The target is a bacterial mRNA interferase toxin of the RelE/StbE family, from a type II toxin-antitoxin system.

Target sequence: MVLYKTPSFIRAAKQLIKKNPYISNDFKNTLEKLAEDPFDAQLKTHKLKGRLFGSYACSVNYEIRIIFQLIKDDDKREKIILFEGIGTHDNVY

Starting minibinder sequence: MFEFYIDIVDSLESSDEKLAFNKFLAAKLIEFAGGRIPASVKRITDANGRKRLALSSGGEHFGFKNAREAVEFQVELLKEIEAANQ

Backbone model:
Amino acid sequence: MVLYKTPSFIRAAKQLIKKNPYISNDFKNTLEKLAEDPFDAQLKTHKLKGRLFGSYACSVNYEIRIIFQLIKDDDKREKIILFEGIGTHDNVY
Amino acid sequence: MFEFYIDIVDSLESSDEKLAFNKFLAAKLIEFAGGRIPASVKRITDANGRKRLALSSGGEHFGFKNAREAVEFQVELLKEIEAANQ
């Protein structure tokens, strides 16, 4: 999987890590797992509904979620993870 | 240089002009991220059918809603670099 970042995701990730520097290892490990298999059981990946329809959420830890889309770019034969957001359950949903 | 980018954001009007500017902006984003190789710029369709501007260079990949978001993000990154250097 190829990882694509949005400005919204980058800004949210910077703020989150600044406030919670101890999650950096969990964050890194989560990105590595997503790149290998976004449906790895440890990620607890699930489809979202409502206004976030078309997106998935996975767990960085018990509190922090990553919101992303899965995109197949047939022109380049790429499988893309597009990161849309990161934060606590209340802030991302 | 930064004033030039701001003026371009405010003046974008045509699809051809936007495409040419997007390629120029992509090259500058790569230069900003330390890349020496021109970026690829393409459109991708997200899971909801919306077009996104995709930029790739130096192993980094970015997805933007449109050219305006890409320009605004580049300006933001350039300001961060200037602040860090001074």
């Amino acid at each position: 999987m190829v990882l694509y970042k949005t400005p919204s995701f980058i800004r949210a990730a910077k703020q989150l890590i600044k406030k919670n520097p101890y999650i950096s290892n969990d964050f890194k490990n989560t990105l590595e797992k997503l790149a290998e298999d976004p449906f790895d059981a440890q990620l607890k990946t699930h489809k979202l509904k409502g206004r976030l329809f078309g997106s998935y959420a996975c767990s960085v830890n018990y509190e922090i979620r990553i919101i992303f889309q899965l995109i197949k770019d047939d022109d380049k034969r790429e499988k893309i993870i597009l990161f849309e957001g990161i934060g606590t359950h209340d802030n991302v949903y | 240089m930064f004033e030039f980018y701001i003026d371009i954001v405010d003046s974008l009007e045509s699809s051809d002009e936007k495409l040419a500017f997007n390629k120029f902006l992509a090259a500058k984003l790569i230069e900003f991220a330390g890349g020496r190789i021109p970026a690829s710029v393409k459109r991708i369709t997200d899971a909801n059918g919306r077009k996104r501007l995709a930029l790739s260079s130096g192993g980094e990949h970015f997805g933007f809603k449109n050219a305006r978001e890409a320009v605004e993000f580049q300006v933001e990154l350039l300001k961060e670099i200037e602040a860090a250097n001074q």

All structures and binding outcomes described here come from computed models of the complex rather than from measurements.

The first variant changes binder leucine 55 to glutamate, in the second strand, where the leucine has no persistent target contact. What happens to predicted binding is that it drops sharply, and no reliable complex emerges. Leu55 may support the binder's own core, where a charge would be costly.

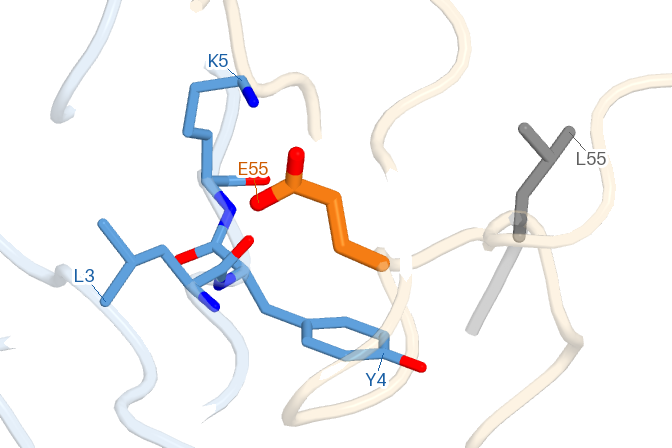
Leucine 55 to glutamate, overlaid on the incumbent's pose near target Leu3, Tyr4 and Lys5, with the old side chain gray, the new one orange and target residues blue. Here and below, any dashes link polar atoms that lie close in one sampled model; a bond that most other predictions lack is treated as absent in the text.

The next variant changes phenylalanine 62 to lysine and glutamate 76 to arginine. Phe62, in the third strand, rests against target Ile10, while Glu76, in the third helix, forms a salt bridge with target Arg11. So modified, the binder is predicted to bind far less readily, and its placement is uncertain. Either the lost hydrophobic contact or a positive charge facing Arg11 could be responsible.

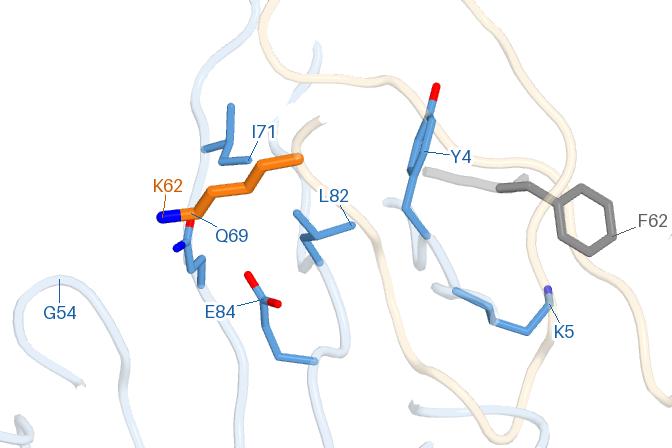
Phenylalanine 62 to lysine, overlaid near target Tyr4, Lys5, Gly54, Gln69, Ile71, Leu82 and Glu84.

Isoleucine 44 to valine is paired with glutamate 69 to alanine. Ile44, in the first strand, touches target Ile80, and Glu69, in the third helix, touches target Pro7. For this pair, modelled binding gets much worse, with no dependable docking arrangement. Both side chains shrink and may leave gaps, but their effects cannot be separated.

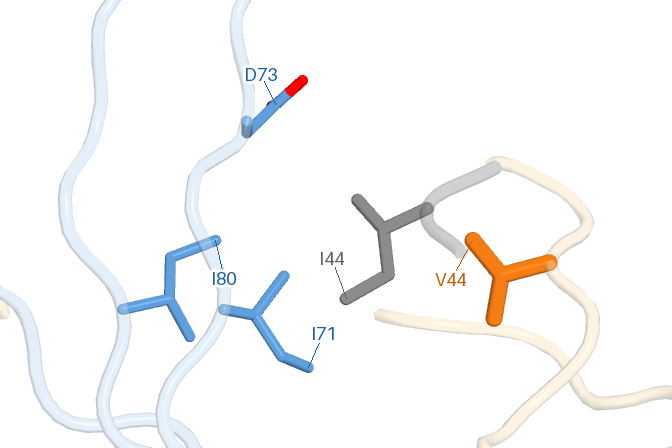
Isoleucine 44 to valine, overlaid near target Ile71, Asp73 and Ile80.

Another variant changes aspartate 46 to lysine and histidine 61 to glutamate. Asp46 contacts target Gln69, while His61 lies against target Val2 and Tyr4 and hydrogen-bonds to Lys5, backbone to backbone. These replacements render the binder far less potent in the prediction, leaving its position unresolved. Losing the histidine ring may unsettle the strand pairing, although the charge reversal at 46 could also contribute.

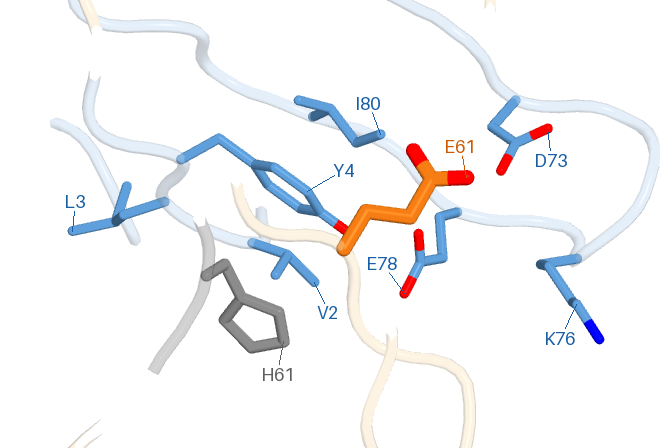
Histidine 61 to glutamate, overlaid near target Val2, Leu3, Tyr4, Asp73, Lys76, Glu78 and Ile80.

Glutamate 69 to leucine is tested alone, at the contact with target Pro7. In a word, the predicted result is worse, and by a wide margin: no credible complex forms. Leucine could in principle cover a proline ring, so the glutamate's shape or charge probably matters in a way the contacts do not reveal.

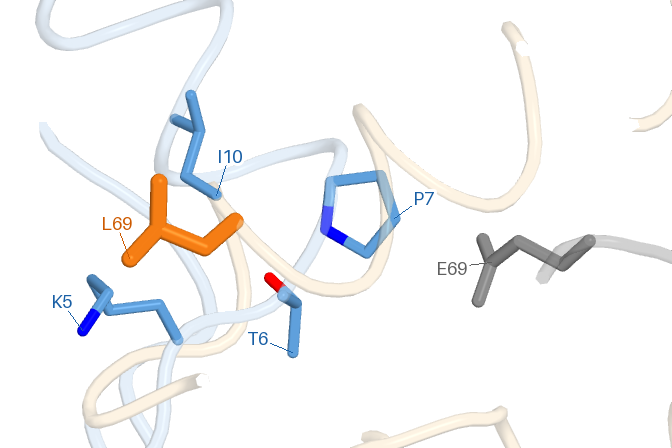
Glutamate 69 to leucine, overlaid near target Lys5, Thr6, Pro7 and Ile10.

Aspartate 46 to asparagine and glutamate 69 to asparagine neutralize the side chains touching target Gln69 and Pro7, respectively. The pair amounts to a large downgrade in computed binding, without a trustworthy pose. Losing Glu69 may be sufficient, given the leucine result, but a role for position 46 is not excluded.

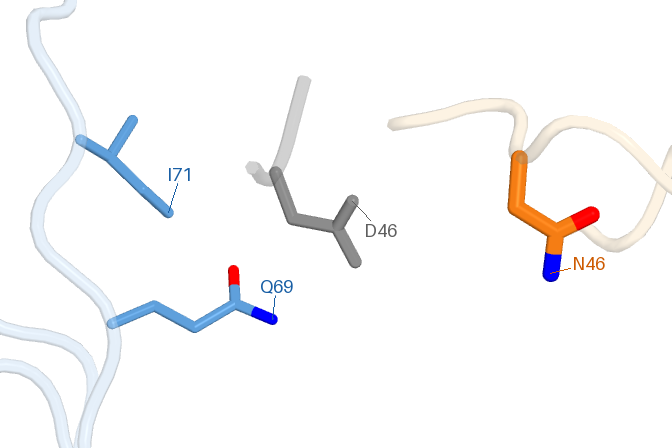
Aspartate 46 to asparagine, overlaid near target Gln69 and Ile71.

Phenylalanine 73 to aspartate replaces a ring in the third helix that covers target Pro7 and Ile10. Predicted binding goes down. Asp73 of the binder makes no lasting target contact, and the salt bridge from Glu76 to target Arg11 disappears. A short, charged side chain is probably a poor cover for this nonpolar patch.

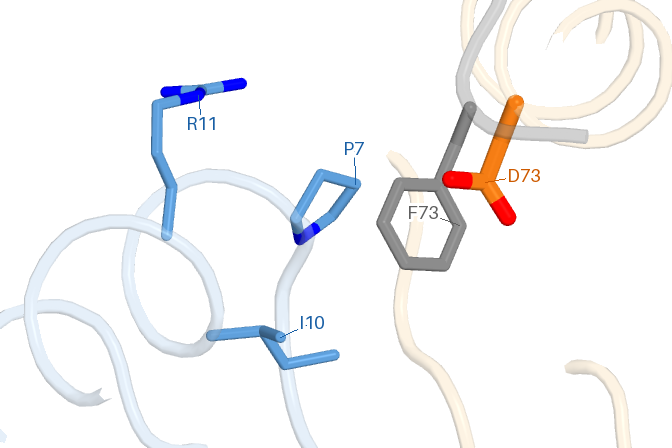
Phenylalanine 73 to aspartate, with target Pro7, Ile10 and Arg11.

Lysine 42 to arginine alters a first-strand residue that forms salt bridges with target Asp73 and Glu78. The binder is now expected to bind about as before. Arg42 keeps those bridges, lies against Asp73 and adds a hydrogen bond to target Tyr4. The shared positive charge seems to be what counts, and the starting design remains the incumbent.

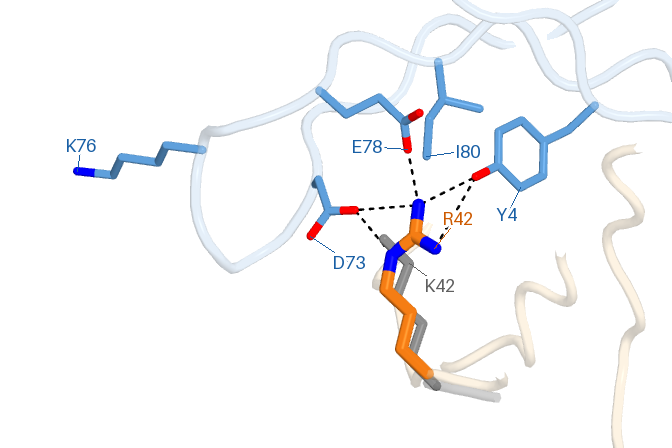
Lysine 42 to arginine, with target Tyr4, Asp73, Lys76, Glu78 and Ile80.

Glycine 63 to alanine adds a methyl group in the third strand, where the glycine's backbone hydrogen-bonds to that of target Lys5. Here, modelled binding gets better, and the variant becomes the incumbent. Ala63 retains the backbone bond, so the contacts do not explain the gain. Alanine is less flexible than glycine and may steady the paired strand.

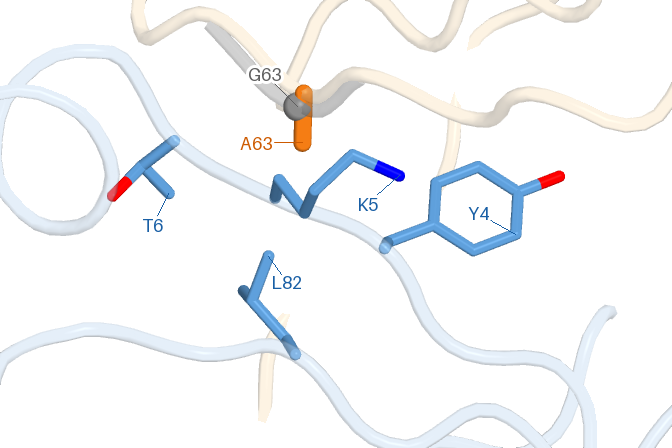
Glycine 63 to alanine, with target Tyr4, Lys5, Thr6 and Leu82.

Serine 15 to alanine and valine 71 to alanine affect the second and third helices, at positions without persistent target contacts. They render the binder neither appreciably more nor less potent in the prediction, and are not kept. Both alanines stay clear of the target. Elsewhere, Lys42 loses its bridge to target Glu78 and Ser56 its hydrogen bond to target Tyr4, suggesting that these contacts are dispensable.

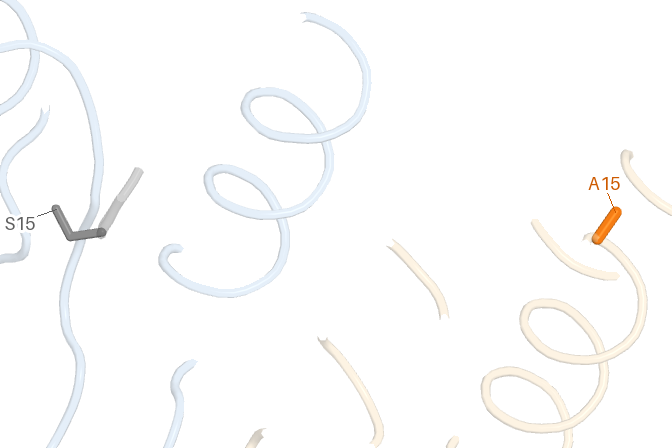
Serine 15 to alanine, with the earlier binder overlaid on the new pose and no target residue close enough to draw.

Valine 71 to alanine is then made by itself, again away from the interface. The predicted effect is best summed up as neutral, and the incumbent stands. Ala71 gains no contact, while Ser56 releases target Tyr4 and Glu76 no longer rests against target Arg11, apparently at little cost.

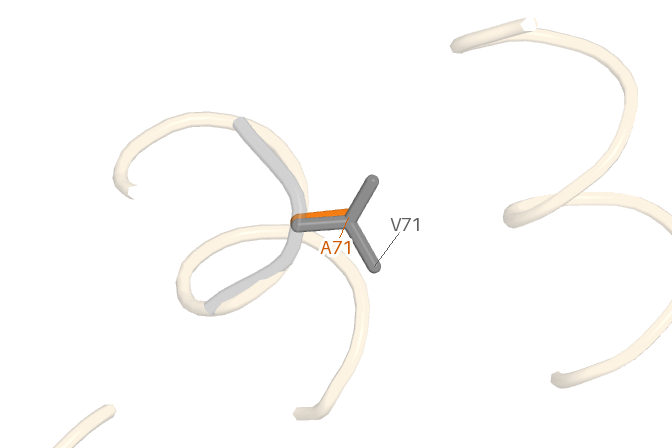
Valine 71 to alanine, with no target residue close enough to draw.

Serine 56 to proline replaces the second-strand residue that hydrogen-bonds to target Tyr4. This counts as a severe downgrade to predicted binding, and the binder cannot be placed reliably. Since other variants lose that bond harmlessly, the likelier cause is proline itself, which lacks a backbone amide hydrogen and tends to distort strands.

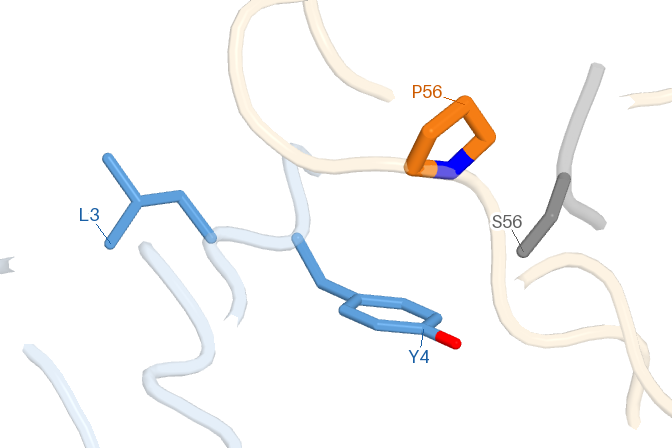
Serine 56 to proline, overlaid near target Leu3 and Tyr4.

Aspartate 46 to glutamate lengthens the acidic side chain beside target Gln69. Computed binding goes down. Glu46 hydrogen-bonds to Gln69 and touches target Leu82, but also brings its charge close to target Glu84. Meanwhile, binder Ala47 stops resting against Gln69, Asn48 loses its bond to the backbone of target Phe53, and Lys42 loses target Glu78. Repulsion and a disturbed loop plausibly outweigh the added contacts.

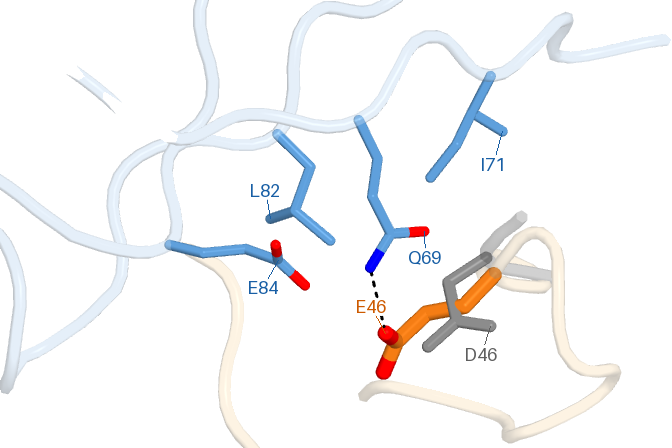
Aspartate 46 to glutamate, with target Gln69, Ile71, Leu82 and Glu84.

Glutamate 69 to glycine is combined with glutamate 80 to leucine. In the starting complex, these third-helix residues respectively touch target Pro7 and form a salt bridge with target Lys14. With both replaced, the binder is predicted to bind much less readily, and no convincing arrangement is found. The result fits the other replacements of Glu69, although the missing salt bridge may share the blame.

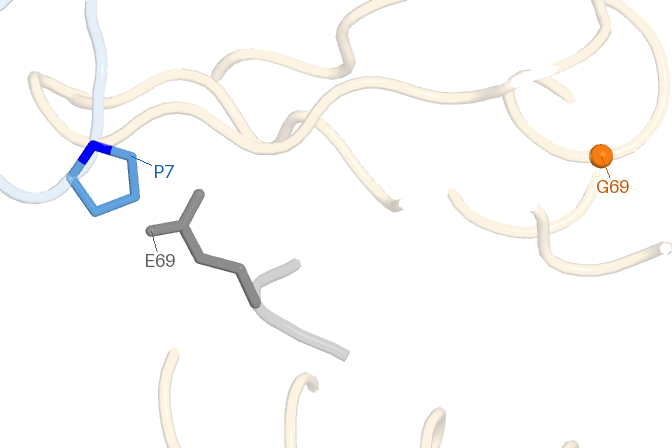
Glutamate 69 to glycine, overlaid near target Pro7.

Serine 57 to alanine, in the second strand, is combined with valine 71 to alanine; neither original residue steadily contacts the target. For this combination, predicted binding gets far better, and both replacements enter the incumbent alongside Ala63. Neither alanine touches the target. Binder Arg52 gains contact with target Leu82 and Lys42 no longer sits near the like-charged target Lys76, while Asp46 releases target Gln69 and Ser56 releases target Tyr4. Because Ala71 alone is neutral, the gain points to Ala57, by itself or with Ala71, perhaps through a subtle change in how the sheet sits.

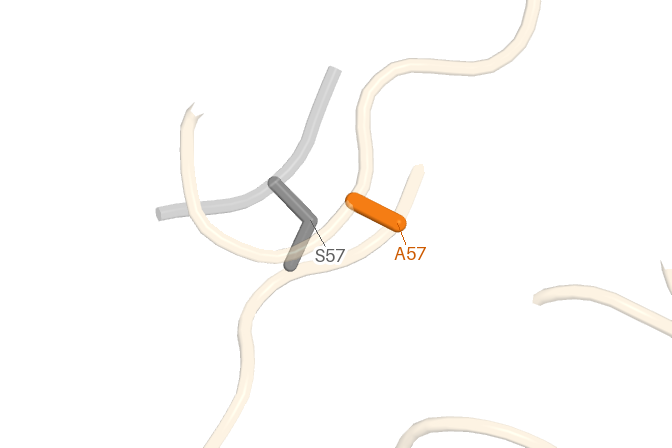
Serine 57 to alanine, with no target residue close enough to draw.

Proline 38 to serine, in a loop, accompanies glutamate 82 to aspartate, in the third helix. Neither position has a lasting target contact. The pair leaves the binder about equally potent in the prediction and is not retained. The new residues also stay off the target, which probably explains the tolerance, although Phe73 loses contact with target Pro7.

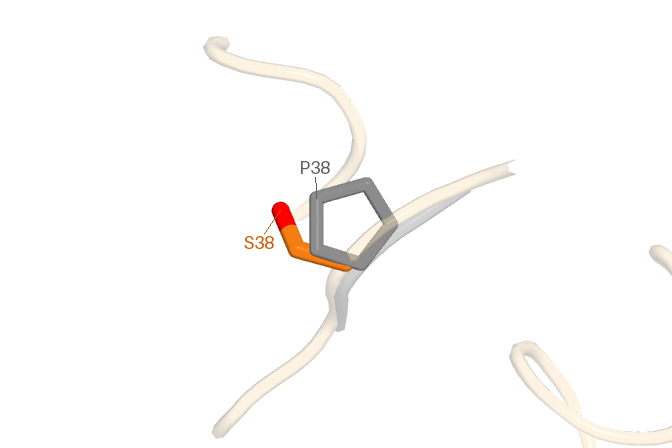
Proline 38 to serine, with no target residue close enough to draw.

The best design overall carries serine 57 to alanine, glycine 63 to alanine and valine 71 to alanine. It is predicted to bind far better than the start, with a confidently modelled interface.

Final sequence: MFEFYIDIVDSLESSDEKLAFNKFLAAKLIEFAGGRIPASVKRITDANGRKRLALSAGGEHFAFKNAREAAEFQVELLKEIEAANQ

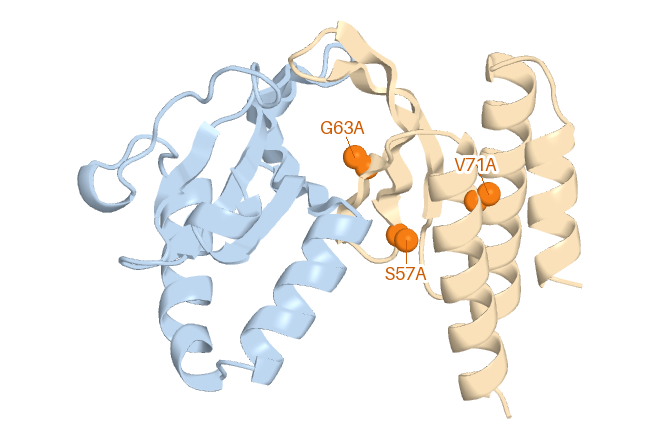
The final complex, with the target pale blue, the binder pale orange and side chains that differ from the start as orange spheres.

For this target, the predictions favor a binder strand that pairs with the backbone of target Lys5 through His61 and Ala63, with the alanine also reaching target Leu82 in the final model. Nonpolar and ring-bearing side chains flank this pairing: binder Ile44, Ala54 and His61 meet target Tyr4, while Phe62, Phe64 and Phe73 cover the patch formed by target Pro7 and Ile10. Glutamate is favored at binder position 69, beside Pro7, since every variant replacing it fares far worse.

Complementary charges surround this center, with lysine or arginine at 42 facing target Asp73, Arg52 facing target Glu84, and Glu60 facing target Lys5. The loop at Ala47 and Asn48 supplies hydrogen bonds to target Gln69 and Phe53. Away from direct contact, the models favor alanine at 57, tested only together with alanine at 71. They disfavor acidic replacements of Leu55 or Phe73, proline at 56, and a longer acid at 46 that approaches target Glu84.